The starting design was a 120-residue nanobody modelled against a homeobox domain-containing protein from Acanthoscelides obtectus. All structures and binding outcomes described here were predicted computationally, and none was measured. Both chains are numbered sequentially, without an antibody numbering scheme.

Target sequence: MVLIYVSAPKTSNRRSRKPGLDRKPRQAYSAKQLERLETEFKLDKYLSVSKRMELSKALNLTEVQIKTWFQNRRTKWKKQLTTRLIQ

Starting nanobody sequence: DVQLVESGGGLVQAGGSLGLSCAASGTTFGNNAVGWYRQAPGKQREMVATSVDFDLILYADSAKGRFTISRDNAKNTVYLQMNSLKPEDTAVYYCNYVEMINDDNLERYWGQGTQVTVSS

This is the structural model for those sequences.
């Protein structure tokens, strides 16, 4: 079978096909959820198991959502530090 | 009261090695940034190497491949192993600790410095 022309429509490539799981963030957090997450992050950049469970119950978020939020927040924190250290 | 005390400086021939250490009191390094800067005569102080958290290390181009930073949080100490030293590495070496107080503020702490002199 021979393709005579470039016939593939771009519509089939609109979505990412990265290997593994698609790591889309959870939908927007409420202001109260964000305030509490930022407060806890200022106290400790890494969560204990007990604190993650506490936050999950208090904020009505899964432990995975909280773990992922902290992972992303640490990345931002390291970028902020790096920028200031290089200057 | 945060204090940083460097040691290990001295006089060494070109091509030689020195190990620096910096012990902190009044705080713990934790996940914060700790590292080494240097100031040569007539030059501005420059970063040499910095360790952030357990997994991020930054080196100046002049240090890459010759210097190795390491930290021991249990001893609250940071180290700089300097190999293949050149006369251009002659400087006062300063331990630096940086702590983010909040999103907008950080504190910097410096040691008194230790002299490294590399003779040809």
């Amino acid at each position: 079978m021979v393709l005579i022309y470039v016939s593939a429509p771009k519509t089939s490539n609109r979505r990412s096909r990265k290997p593994g799981l698609d790591r889309k963030p959870r939908q927007a957090y409420s202001a109260k959820q964000l305030e509490r997450l930022e407060t806890e992050f200022k106290l400790d950049k890494y969560l204990s198991v007990s604190k993650r469970m506490e936050l999950s119950k208090a904020l009505n978020l899964t432990e995975v959502q909280i773990k992922t939020w902290f992972q992303n927040r640490r990345t931002k924190w390291k970028k902020q530090l790096t920028t200031r250290l290089i200057q | 009261d945060v204090q940083l005390v460097e040691s290990g400086g001295g006089l060494v021939q070109a091509g030689g090695s020195l190990g620096l250490s910096c012990a902190a009191s009044g705080t713990t390094f934790g996940n914060n940034a700790v590292g080494w800067y240097r100031q040569a005569p007539g030059k501005q102080r420059e970063m040499v190497a910095t360790s952030v958290d357990f997994d991020l290390i930054l080196y100046a181009d002049s240090a890459k491949g010759r210097f190795t930073i390491s930290r021991d949080n249990a001893k609250n100490t940071v180290y700089l192993q300097m190999n293949s030293l050149k006369p251009e590495d002659t400087a006062v070496y300063y331990c630096n600790y940086v702590e983010m107080i909040n999103d907008d503020n950080l504190e910097r702490y410096w040691g008194q410095g230790t002299q490294v002199t590399v003779s040809s």

The nanobody sat across a helical stretch of the target and the nearby loop bearing Y46. In CDR1, N31 lay against target Y46 and W77, and A33 against L85. CDR2 gripped target Y46 and K78 through D53, F54 and D55. CDR3 ran along the helix, with D103 paired to target R73, M100 over W77 and L81, L106 against R84, and V98 on L85. Each mutant was compared with the reference, the best design up to that point, beginning with this one.

The first mutant was L56F/L106V. L56, in CDR2, had only grazed target K78 and T82, while L106, in CDR3, rested against target R84. The pair was predicted to bind much more weakly, and no reliable pose emerged. Phenylalanine may have crowded the helix, or the shorter valine may have fallen short of R84, but the two effects could not be separated.

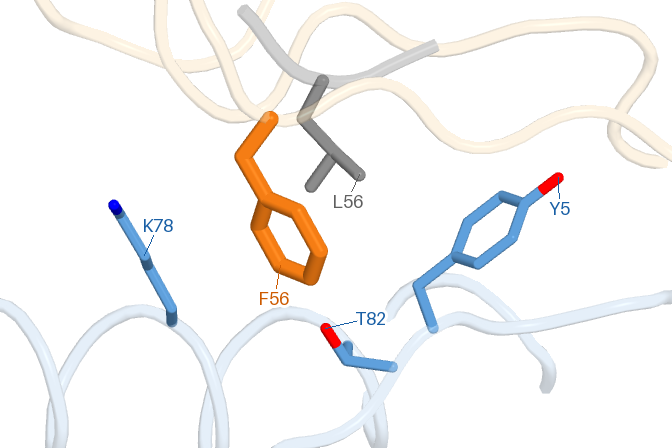
The L56F swap near target Y5, K78 and T82, with the old side chain in gray, the new one in orange and target residues in blue. In every panel, a dashed line is a polar contact in that particular model; the text goes by what most predictions agree on, which may be fewer bonds.

F54V/L106I altered the CDR2 ring that lay against target Y46, along with the leucine beside target R84. It gave a predicted loss, and its placement was uncertain. Both new residues were hydrophobic, but valine offers a tyrosine much less surface than phenylalanine does, which may have mattered.

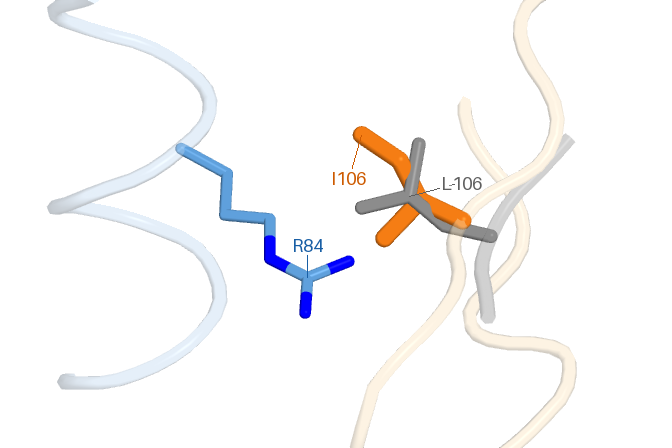
L106I beside target R84, with the mutant overlaid on the reference pose.

In T50W/V98M, both swaps lay near target L85, which T50 in CDR2 had brushed and V98 in CDR3 had contacted more fully. These changes were expected to reduce affinity sharply. The complex could not be modelled with confidence; possibly the space around L85 could not take an indole and a longer methionine together.

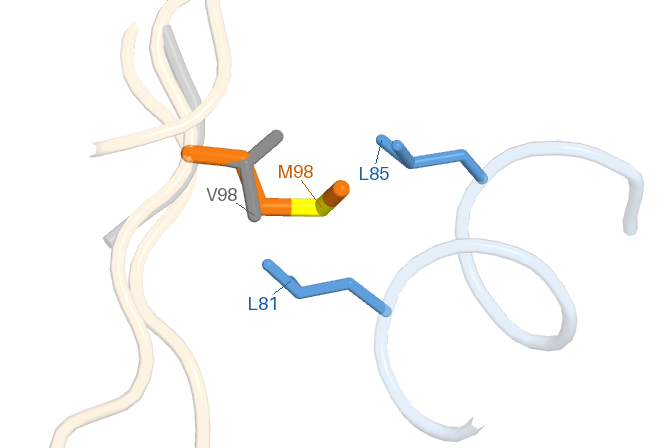
V98M near target L81 and L85, superimposed on the reference pose.

D53S/L106F combined another swap beside target R84 with one in CDR2. There, D53 had hydrogen-bonded to target Y46, formed a salt bridge with K78, and nestled against both of them and W77. A large predicted loss followed, with no dependable binding geometry. Serine lacks the charge and reach of aspartate, making it a plausible cause, although the bulkier F106 could also have contributed.

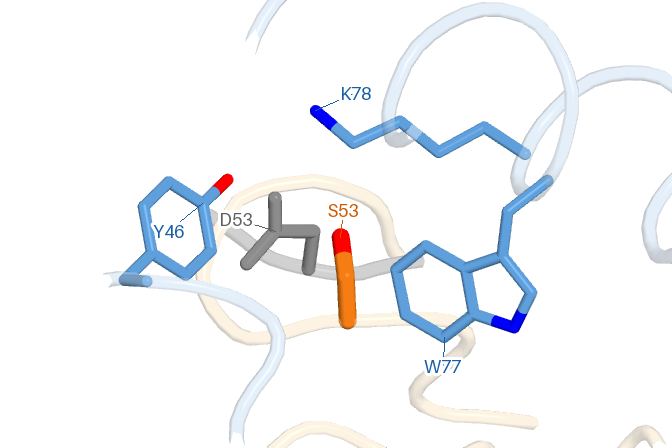
D53S with target Y46, W77 and K78.

F54P/L106I returned to the residues that met target Y46 and R84. This mutant was predicted to bind far worse and had no well-defined pose. It differed from F54V/L106I only at position 54, so proline appeared more damaging there than valine, perhaps because it constrained the CDR2 backbone in addition to removing the aromatic ring.

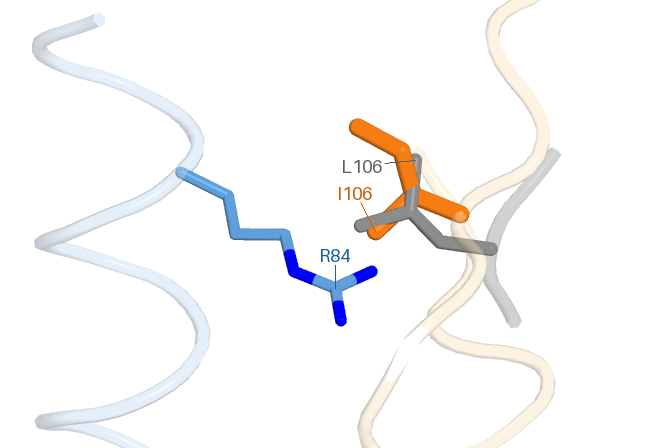
L106I and target R84, shown with the mutant placed on the reference pose.

G30R/M100L changed a CDR1 glycine with no lasting target contact and the CDR3 methionine covering target W77 and L81. The mutant was predicted to bind more tightly and became the reference. R30 came just within reach of target D44, and L100 kept the methionine's partners while adding Q80. L106 also reached target L85, although N31 left W77, A33 left L85, and framework Y37 lost a hydrogen bond to the L85 backbone. A positive charge near D44, a less flexible side chain on the helix, or both could have accounted for the predicted gain.

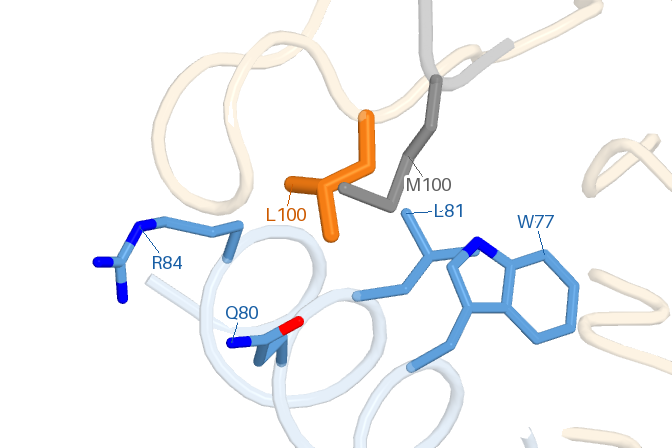
M100L among target W77, Q80, L81 and R84.

On this background, L100I/D104E modified two CDR3 residues. L100 had covered target W77, Q80 and L81, and D104 had held target R84 through a salt bridge and a backbone hydrogen bond. Conservative as the swaps were, they brought a large predicted loss. I100 retained the same neighbours, but E104 kept only the backbone bond. Despite some new CDR1 and CDR2 contacts, D103 lost its salt bridge to target R73, V98 came off L85, and N31 no longer lay against K45. Branching at position 100 or extra length at 104 may have shifted CDR3 away from its charged partners.

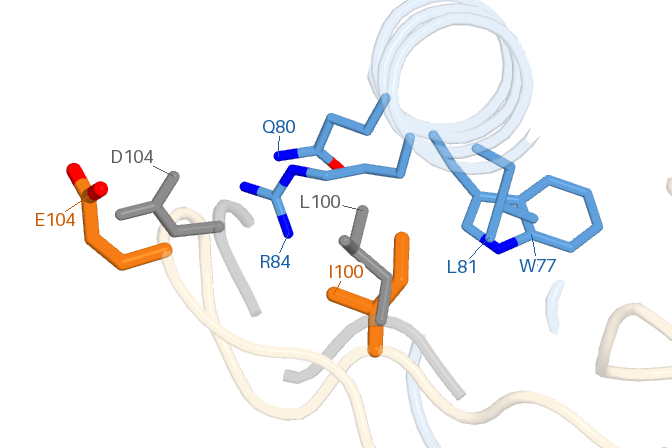
L100I and D104E with target W77, Q80, L81 and R84, the reference nanobody overlaid on the mutant pose.

D55N/L100W neutralized a CDR2 aspartate paired with target K78 and enlarged the leucine over target W77, Q80 and L81. The combination was expected to reduce affinity. N55 merely skimmed target Y46, while W100 stayed on W77 but exchanged Q80 and L81 for F41, K42, K45 and R73. Among other shifts, D103 gained a salt bridge to target K76, D53 fitted less closely against K78, and L106 moved from L85 to L81. The tryptophan's wider footprint apparently did not offset the weaker hold on K78 or the rearrangement around L81.

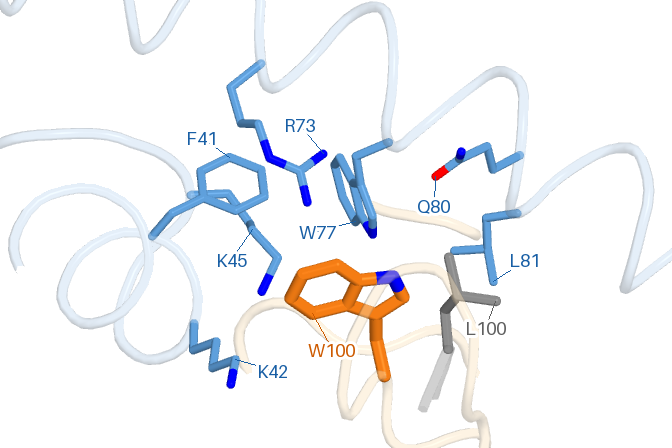
L100W with target F41, K42, K45, R73, W77, Q80 and L81.

L100Q/L106P replaced both the leucine over target W77, Q80 and L81 and the one against R84 and L85. Binding was predicted to be much weaker, and no convincing complex was obtained. Glutamine would bring a polar amide onto a largely hydrophobic patch, and proline could distort CDR3; either might have been enough.

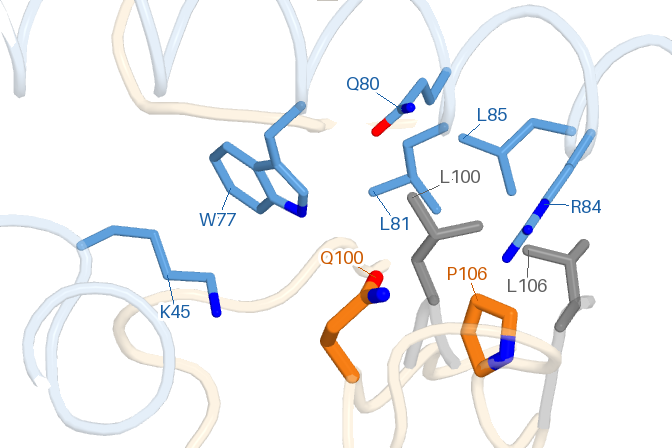
L100Q and L106P near target K45, W77, Q80, L81, R84 and L85.

N31D/D103T added an acid to CDR1 and removed one from CDR3. In the reference, N31 hydrogen-bonded to target D44 and leaned on K45, while D103 paired with target R73 and contacted Q80. The result was a predicted loss. D31 remained on K45 but placed its negative charge close to D44. T103 made only glancing contact with target Q80 and R84, and L106 slipped off L85. Repulsion from D44 was a likely contributor, though the missing R73 salt bridge could not be excluded.

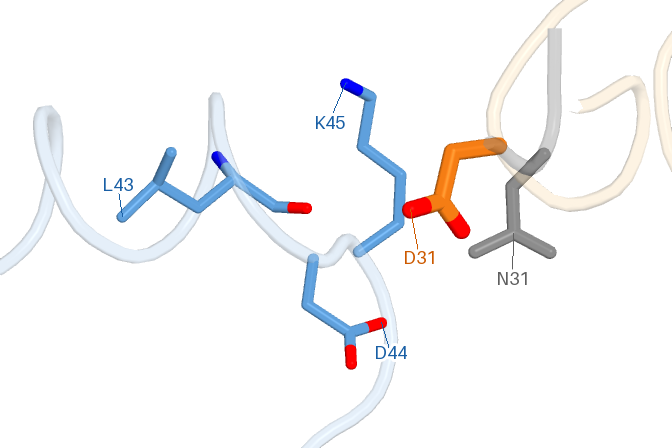
N31D beside target L43, D44 and K45, with the reference nanobody superimposed on the mutant pose.

R30K/L58F involved two lightly engaged residues, R30 near target D44 and L58, in CDR2, near target T82 and L85. It was predicted to bind worse. Both new side chains nevertheless made closer contacts, K30 forming a salt bridge with D44 and F58 settling against target T82 and I86. Meanwhile A33 lost target L81, D103 lost Q80 and L106 lost L85, suggesting that the improvements at the edges came at the expense of the fit along the helix.

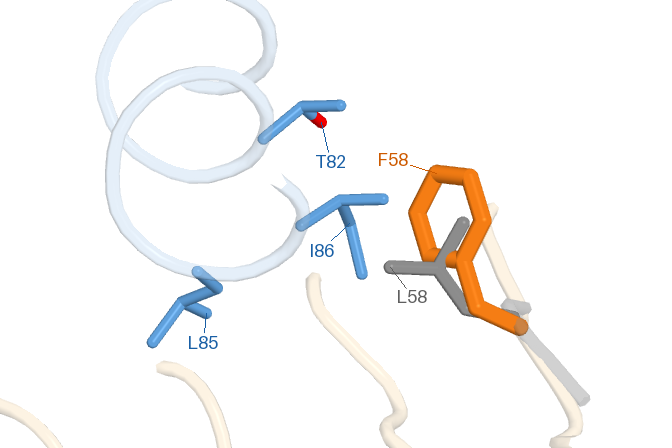
L58F with target T82, L85 and I86.

D55E/L56F enlarged two CDR2 residues at target K78, which D55 had bound by a salt bridge and L56 by close side-chain contact. The predicted loss was large, and the nanobody could not be placed reliably. Glutamate preserved the charge, so altered reach at position 55 or ring bulk at 56 seemed the likelier explanation.

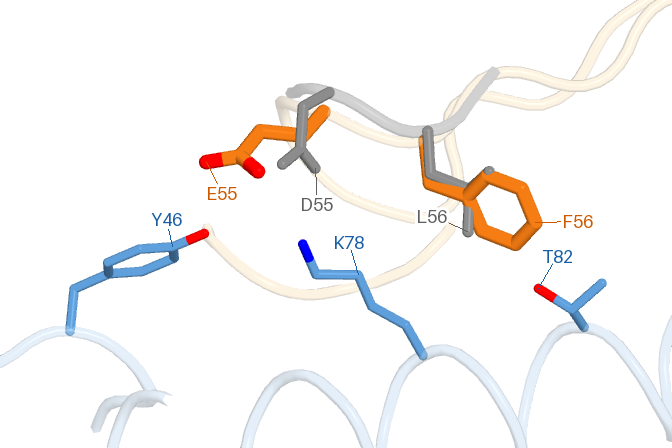
D55E and L56F near target Y46, K78 and T82, with the mutant overlaid on the reference pose.

D103S/L106I changed the aspartate that met target R73 and Q80 and the leucine that met target R84 and L85. Predicted binding was essentially unchanged, and the reference was retained. S103 only brushed Q80 and R84, I106 kept R84 but not L85, and L56 picked up target V6. The R73 salt bridge thus appeared dispensable in this setting. The result also hinted that N31D and the swaps at position 54 had driven their respective predicted losses, although those mutants differed in other ways.

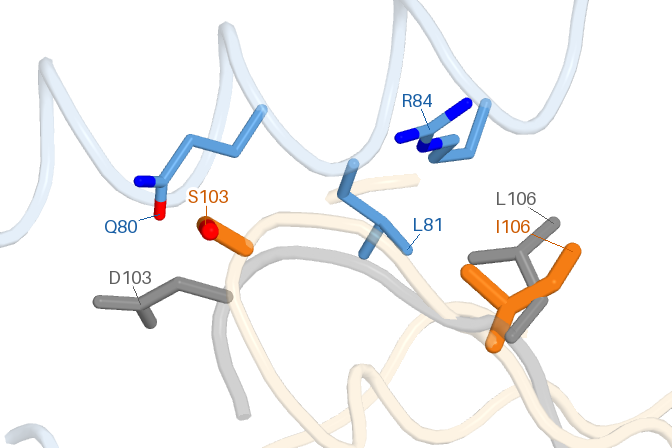
D103S and L106I with target Q80, L81 and R84, the reference nanobody placed on the mutant pose.

T28N/A33G lay entirely in CDR1, where T28 had no persistent target contact and A33 rested on target L81. It produced a large predicted gain and became the new reference. N28 lightly touched target K42 and L43, and G33 had little contact left with L81. However, N31 gained a backbone hydrogen bond to target K45, and V98 now reached L81. Removing the alanine methyl may have let CDR1 and CDR3 settle closer, but neither swap was tested alone, and their own contacts did not explain so large a change.

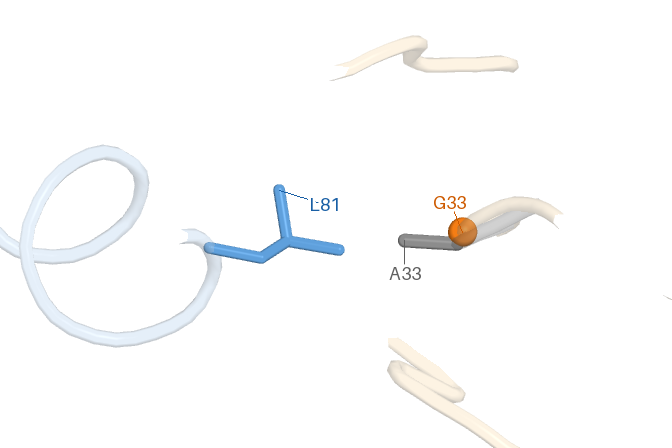
A33G next to target L81, with the reference nanobody overlaid on the mutant pose.

D55G/L56P, made from this reference, replaced the aspartate and leucine that flanked target K78. It was expected to reduce affinity greatly and yielded no trustworthy pose. Glycine removed the charge facing the lysine, and an adjacent glycine and proline could well have reshaped the CDR2 turn.

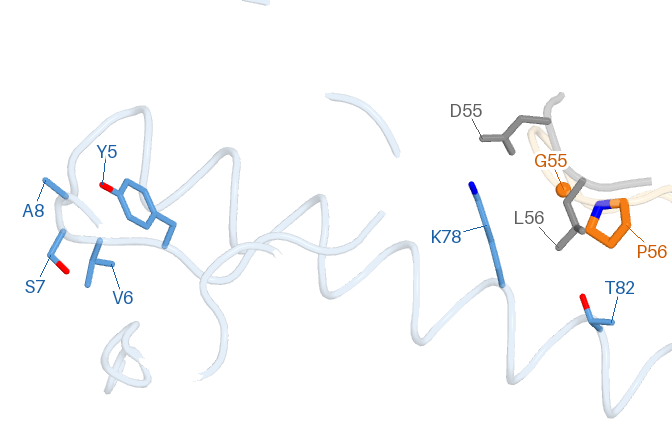
D55G and L56P with target Y5, V6, S7, A8, K78 and T82.

V52A/L56Y shrank a CDR2 valine lodged against target K78 and L81 and gave the leucine beside K78 an aromatic replacement. The mutant was predicted to bind far more weakly, with its position unresolved. Alanine may have left a gap over L81. Every mutant with an aromatic residue at position 56 had also fared poorly, though always alongside a second swap.

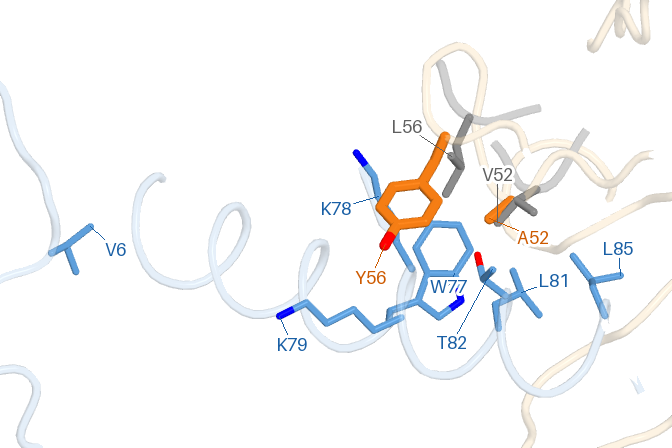
V52A and L56Y among target V6, W77, K78, K79, L81, T82 and L85.

V52Y/I57L enlarged the same valine at target K78 and L81 and changed a CDR2 isoleucine with no regular target contact. A large predicted loss resulted, again without a credible pose. Taken with the alanine mutant, this suggested a snug site suited to valine, although an indirect effect of L57 remained possible.

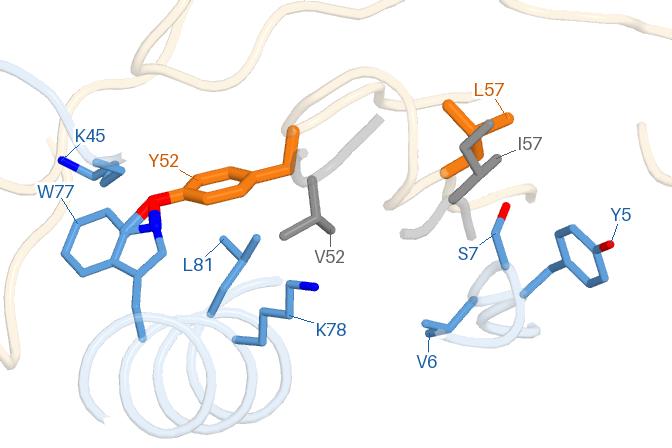
V52Y and I57L with target Y5, V6, S7, K45, W77, K78 and L81.

The best design overall was T28N/G30R/A33G/M100L. It was predicted to bind much more tightly than the starting nanobody, and its interface was modelled with moderate confidence.

Final nanobody sequence: DVQLVESGGGLVQAGGSLGLSCAASGTNFRNNGVGWYRQAPGKQREMVATSVDFDLILYADSAKGRFTISRDNAKNTVYLQMNSLKPEDTAVYYCNYVELINDDNLERYWGQGTQVTVSS

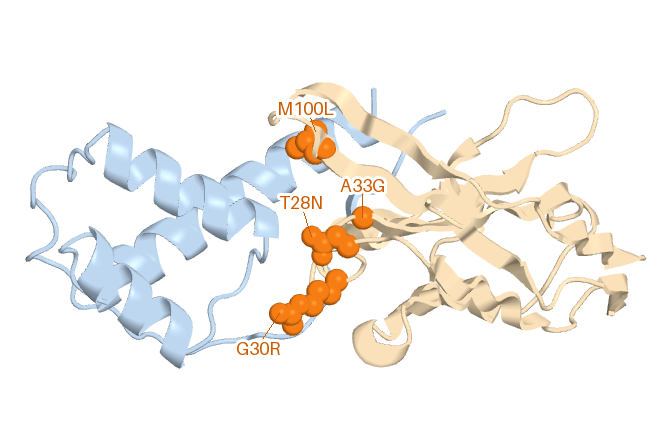
The final complex, with the target in pale blue, the nanobody in pale orange and side chains that differ from the start as orange spheres.

For this target, the predictions favored aliphatic side chains along the helix, with acids facing its basic residues. In the final model, nanobody V52, V98 and L100 surrounded target L81, while M47, T50, V98 and L106 covered target L85. Aspartates at 53 and 55 paired with target K78, backed by L56, and D53 and the aromatic F54 held target Y46. D104 paired with target R84. D103 reached target R73 and K76, although serine had been tolerated there in an earlier reference. At the target loop around D44, the favored CDR1 had arginine at 30 to form a salt bridge and a neutral asparagine at 31 to hydrogen-bond with the backbone, together with N28 and G33.

Since swaps came in pairs, most individual preferences remained inferences. The predictions argued against an acid facing target D44, aromatic bulk at nanobody positions 50, 52, 56 or 58, prolines in the contacting loops, and loss of the ring at 54. They also disfavored changing the aspartates at 53, 55 and 104, or exchanging L100 for a polar, beta-branched or much larger residue.